A tryptophan on one of the target's helices meets the binder at a site where greasy side chains lie alongside acidic ones. The target is a bacterial methyltransferase type 11 domain-containing protein, and the binder is a 94-residue helical minibinder. Every structure and every change in binding described here is computed, and none is measured.

Target sequence: MLDVGGGTGVHAEWLARDGHTVHLLDLVPAHVEAASVLPGVTAQIGDARDLPVPDASSDVVLMLGPLYHLTDPDDRARALTEARRVLRPGGLLAAAGISRYLSAMETGTDGRLDEDLLPSVEAVIATGRYDGHVGFTTTHWHTADELRAEIRAAGYADIEVYGVEGPTWPALDVAGLAEFPTRVPAALHCARLVEQDPLLINASAHLLAIAKS

Starting binder: MKLSDLEEYVDRLKSIIENAKTYGELRNGVFSVADEFEKAISEYIDENGLSEEVKRKVDVVLAKNLGDRFDQLFDPDPQKFLSGLEEAIEIVSQ

At the start, the binder's second helix and the loop before it follow the target from D173 to L177, with binder R27 bridging to target E106 and D173. The third helix crosses target A30, E33 and A34. The loop after it presents F70, L73 and F74, the last against the target's tryptophan, W169.

Should the binder carry K21->E/F81->M, its predicted affinity for the target will rise. Loop position 21 bonds to target L177 through its backbone with either side chain, and position 81, in the fourth helix, makes no lasting contact, so neither explains the gain directly. Elsewhere, binder Y23 gains contacts with target D173 and L177, and binder R69 forms a salt bridge with target E106. This becomes the working design.

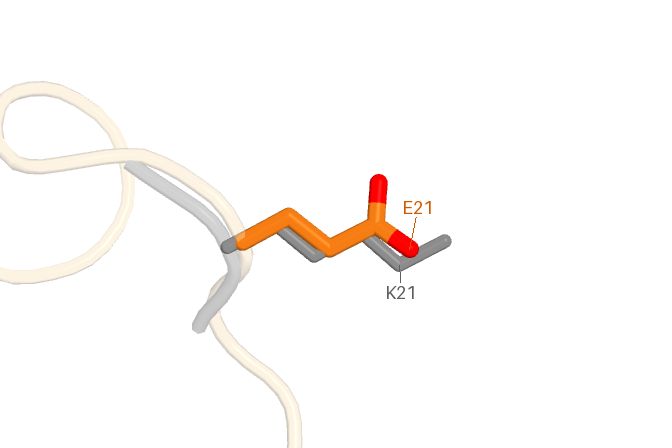
K21->E, with no target residue near enough to draw; in the close-ups, old side chains are gray, new ones orange and target residues blue. The close-ups each come from a single predicted structure, whose polar contacts are dashed; the discussion ignores those that don't recur across predictions.

According to the prediction, N28->R/A63->Y makes the binder far worse at holding the target. In the second helix, N28 only grazes target E106 and R112; arginine bridges to D110 and D173 but brings its charge close to R112. In the third helix, tyrosine presses against target G7, T8 and H31, while binder V60 and K64 lose contact with target E33 and A34. Repulsion, crowding or both may outweigh the new bridges.

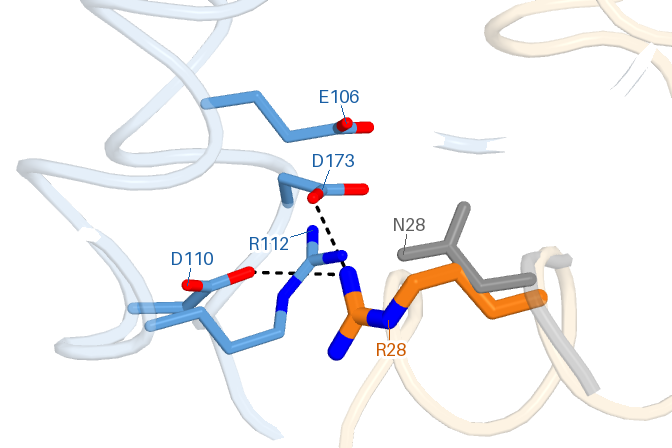
N28->R with target E106, D110, R112 and D173.

Basically, Y23->W/R27->H pushes predicted binding downward. Both sit in the second helix. Tryptophan still lies against target L177 and F180, but the backbone hydrogen bonds to D173 and A175 disappear. Histidine, shorter than arginine and mostly neutral, loses the bridges to target E106 and D173. Either loss could be responsible.

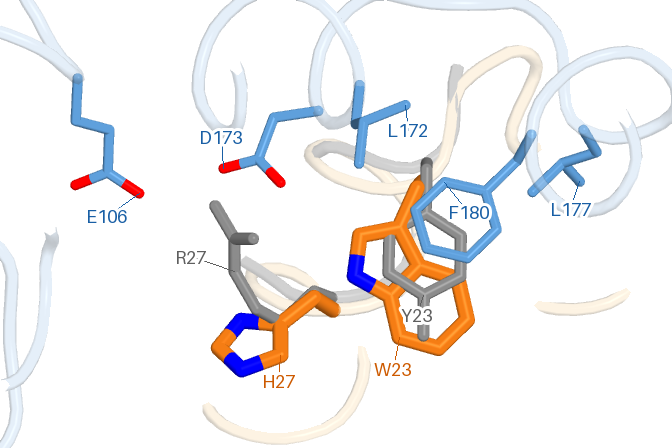
Y23->W/R27->H with target E106, L172, D173, L177 and F180.

If you make R69->P/F70->P in this binder, predicted binding stays about where it is. In this loop, R69 gives up its bridge to target E106 and its bond to the V134 backbone. F70, which nestles among target I98, L102, Y130, F136 and W141, becomes a proline touching only F136. The contacts do not explain why so much loss costs so little. The working design is unchanged.

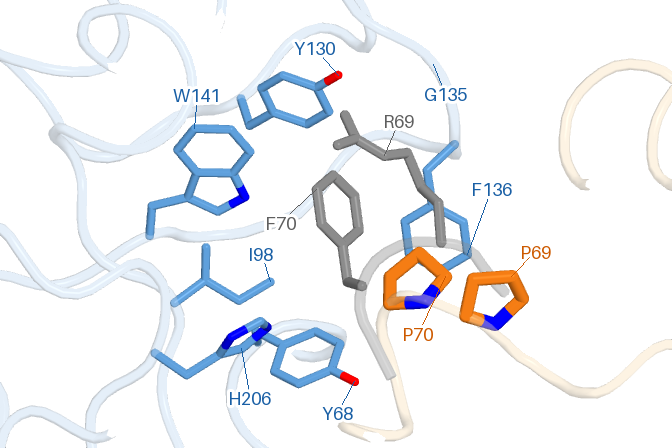
R69->P/F70->P with target residues including I98, Y130, F136 and W141.

Should the binder carry D35->Y/R56->H, its modelled affinity will hold roughly steady. In the second helix, position 35 trades a hydrogen bond to the backbone of target F136 for ring contact with F136 and T137. In the third, histidine replaces a salt bridge to target E33 with a hydrogen bond. These may be even exchanges, and neither is kept.

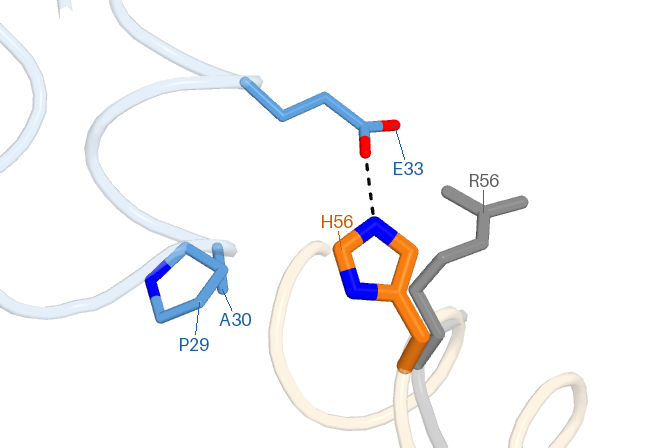
R56->H with target P29, A30 and E33.

According to the prediction, E21->N/K64->A leaves the binder about as good at holding the target. Asparagine keeps the backbone bond to target L177. Alanine, in the third helix, barely reaches target A34, where the lysine rests, suggesting that this contact contributes little. The pair is not carried forward.

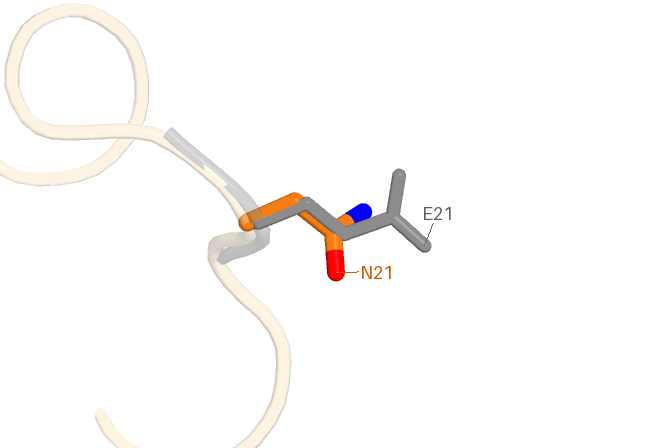
E21->N, with no target residue near enough to draw.

Basically, E21->K/F70->R moves predicted binding almost nowhere. The bond to target L177 survives again. Arginine, a poor chemical match for the greasy pocket that holds F70, merely brushes target F136, and the binder shifts its pose. That shift may compensate, though the contacts do not show how. The working design stands.

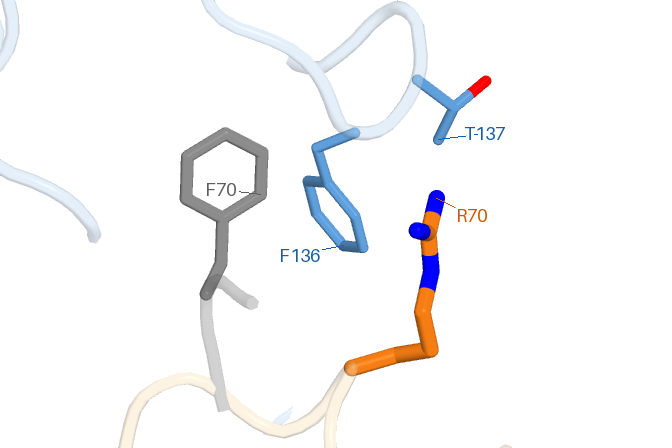
F70->R with target F136 and T137, the old binder laid onto the new pose.

If you make Q72->N/L73->F in this binder, predicted binding goes up. Loop position 72 has no steady partner before or after. At 73, phenylalanine keeps the leucine's contacts with target W169 and H206, leaves E165, and reaches L102 and A205. Binder R69 also settles against target V134 and G135. A broad ring plausibly fills this largely nonpolar surface better, although the edits are not tested apart. Both enter the working design.

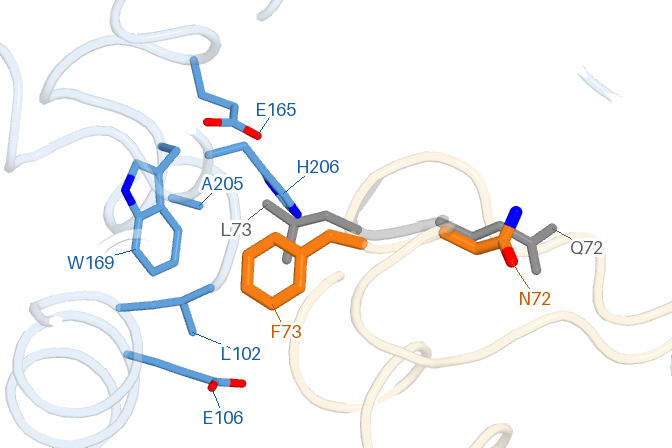
Q72->N/L73->F with target L102, E106, E165, W169, A205 and H206.

Should the binder carry R69->V/F74->N, its predicted affinity will fall. Valine loses the arginine's bridge to target E106 and its hold on V134 through F136. Asparagine, small and polar, leaves target E165, W169 and F180 for V10. The pose shifts and binder Y23 and L26 come away from target L177, so the damage appears to spread beyond the loop.

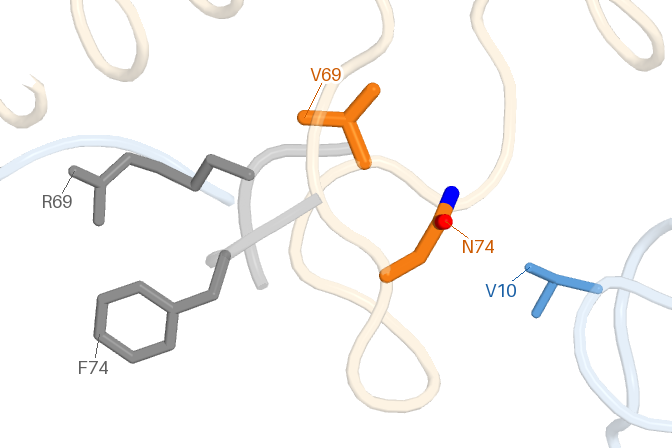
R69->V/F74->N with target V10, the old binder laid onto the new pose.

According to the prediction, T22->I/R69->P makes the binder worse at holding the target. At loop position 22, isoleucine still touches target V174 and A175 but has no hydroxyl to bond to the D173 backbone. Proline at 69 contacts only target F136. Since P69 is tolerated in an earlier design, the lost hydroxyl is a suspect, though R69 may matter more now that F73 is present.

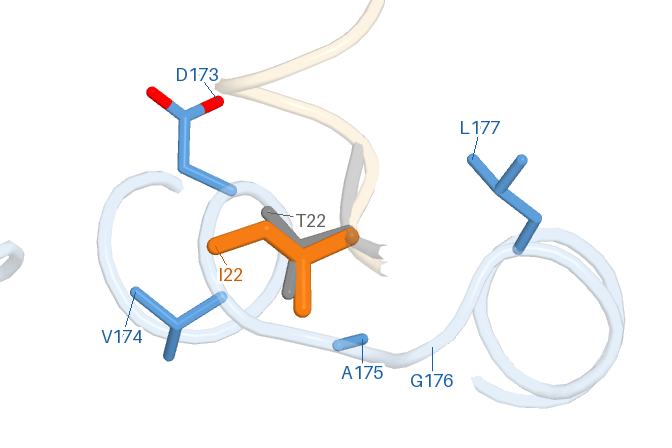
T22->I with target D173 through L177.

Basically, Y23->F/F74->L pushes predicted binding upward. Phenylalanine at 23 stays against target F180 but leaves L177, and its backbone bond moves from D173 to A175. Leucine at 74 keeps target E165 and F180 while releasing W169. Slightly smaller nonpolar side chains may fit better around F180, but the contacts alone do not account for the gain. This is the new working design.

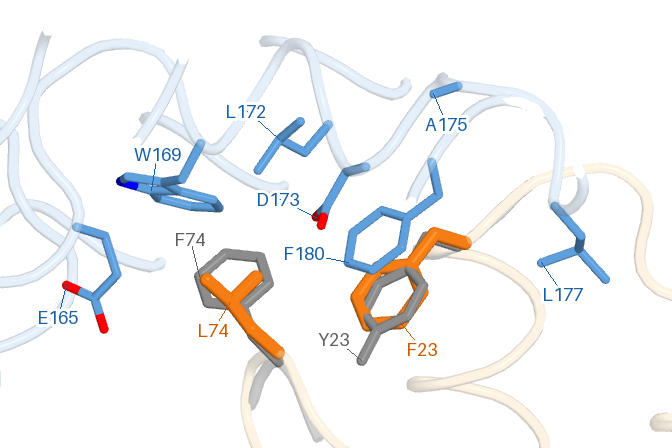
Y23->F/F74->L with target residues including E165, W169, A175 and F180.

If you make R27->Y/R69->N in this binder, predicted binding goes down sharply. Neither replacement finds a steady partner. Target E106 loses its bridges to both arginines and its hydrogen bond from binder N28, and target D173 loses its bridge too. Stripping positive charge from this acidic patch is the likely cause.

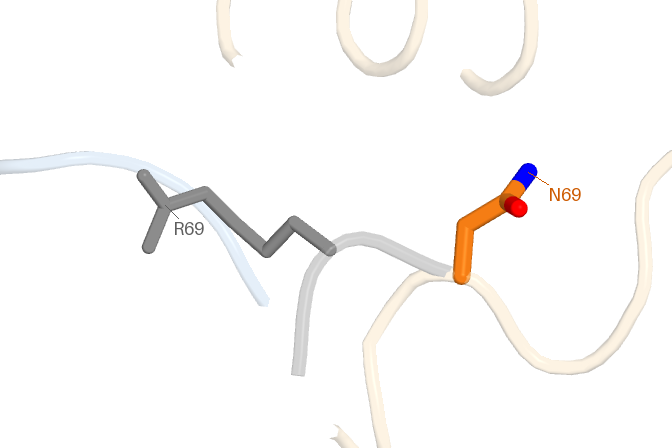
R69->N, the old binder laid onto the new pose, with no target residue near enough to draw.

Should the binder carry F23->Q/V60->P, its computed affinity will fall. Glutamine preserves the contacts with target A175 and F180. Proline, in the third helix, loses target E33, while binder R56 and K64 let go of target E33 and A34. Because proline disrupts helical hydrogen bonding, a disturbed helix is a reasonable explanation, though glutamine's polarity may contribute.

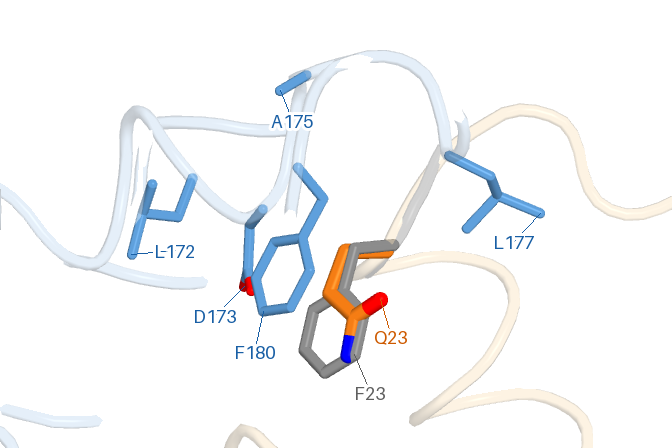
F23->Q with target L172, D173, A175, L177 and F180.

According to the prediction, E21->T/D59->E makes the binder little better or worse at holding the target. Threonine restores the backbone bond to target L177, which is absent from the working design. Either acid at 59, in the third helix, only skims target A30. Both positions seem peripheral, and neither edit is kept.

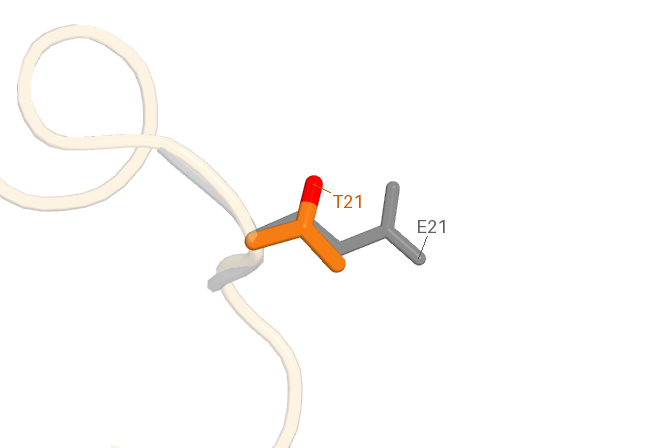
E21->T, with no target residue near enough to draw.

Basically, F23->W/D68->Y pushes predicted binding steeply downward. Tryptophan keeps target A175 and F180 and adds L177. At loop position 68, the aspartate rests against target F136, whereas tyrosine scarcely touches V10, and neighbouring binder R69 loses its bonds to target E106 and V134. A displaced loop could explain the fall, but tryptophan at 23 has now appeared in two losing designs.

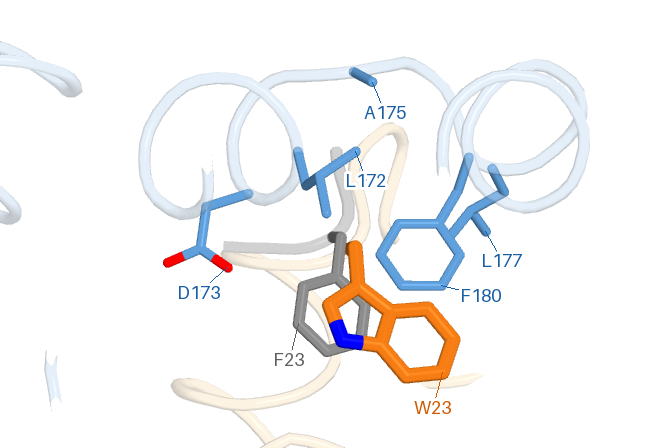
F23->W with target L172, D173, A175, L177 and F180.

If you make E21->D/F23->M in this binder, predicted binding stays essentially put. Aspartate regains the backbone bond to target L177. Methionine loses the one to A175 but lies against L177 and F180, suggesting that a flexible nonpolar chain can stand in for the ring. The working design is retained.

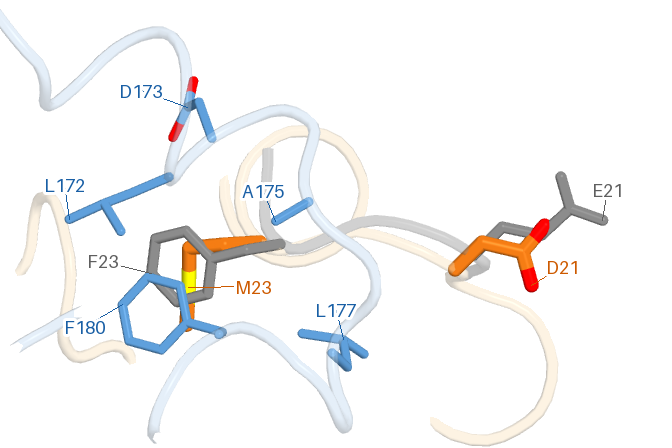
E21->D/F23->M with target L172, D173, A175, L177 and F180.

The best design overall carries K21->E/Y23->F/Q72->N/L73->F/F74->L/F81->M. It is predicted to bind far better than the start, and its modelled interface is a confident one.

Final binder: MKLSDLEEYVDRLKSIIENAETFGELRNGVFSVADEFEKAISEYIDENGLSEEVKRKVDVVLAKNLGDRFDNFLDPDPQKMLSGLEEAIEIVSQ

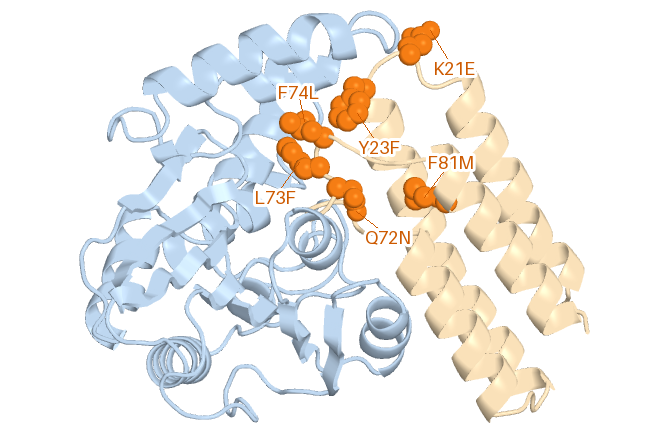
The final complex, with the target pale blue, the binder pale orange and side chains that differ from the start as orange spheres.

The predictions favor a binder that supplies positive charge to target E106 and D173, through arginines at 27 and 69, and that follows the backbone of target D173 to A175, with threonine at 22. They favor phenylalanine at 73 against target L102, W169, A205 and H206, and moderately sized nonpolar side chains beside target F180: phenylalanine or methionine at 23, and leucine at 74. Binder F70 fills a greasy pocket, yet earlier designs tolerate its loss, and position 21 accepts varied side chains.

The features to avoid, each seen only in paired edits, are loss of R27, tryptophan or glutamine at 23, asparagine at 74, tyrosine at 63 or 68, proline within the third helix, and an arginine at 28 that approaches target R112.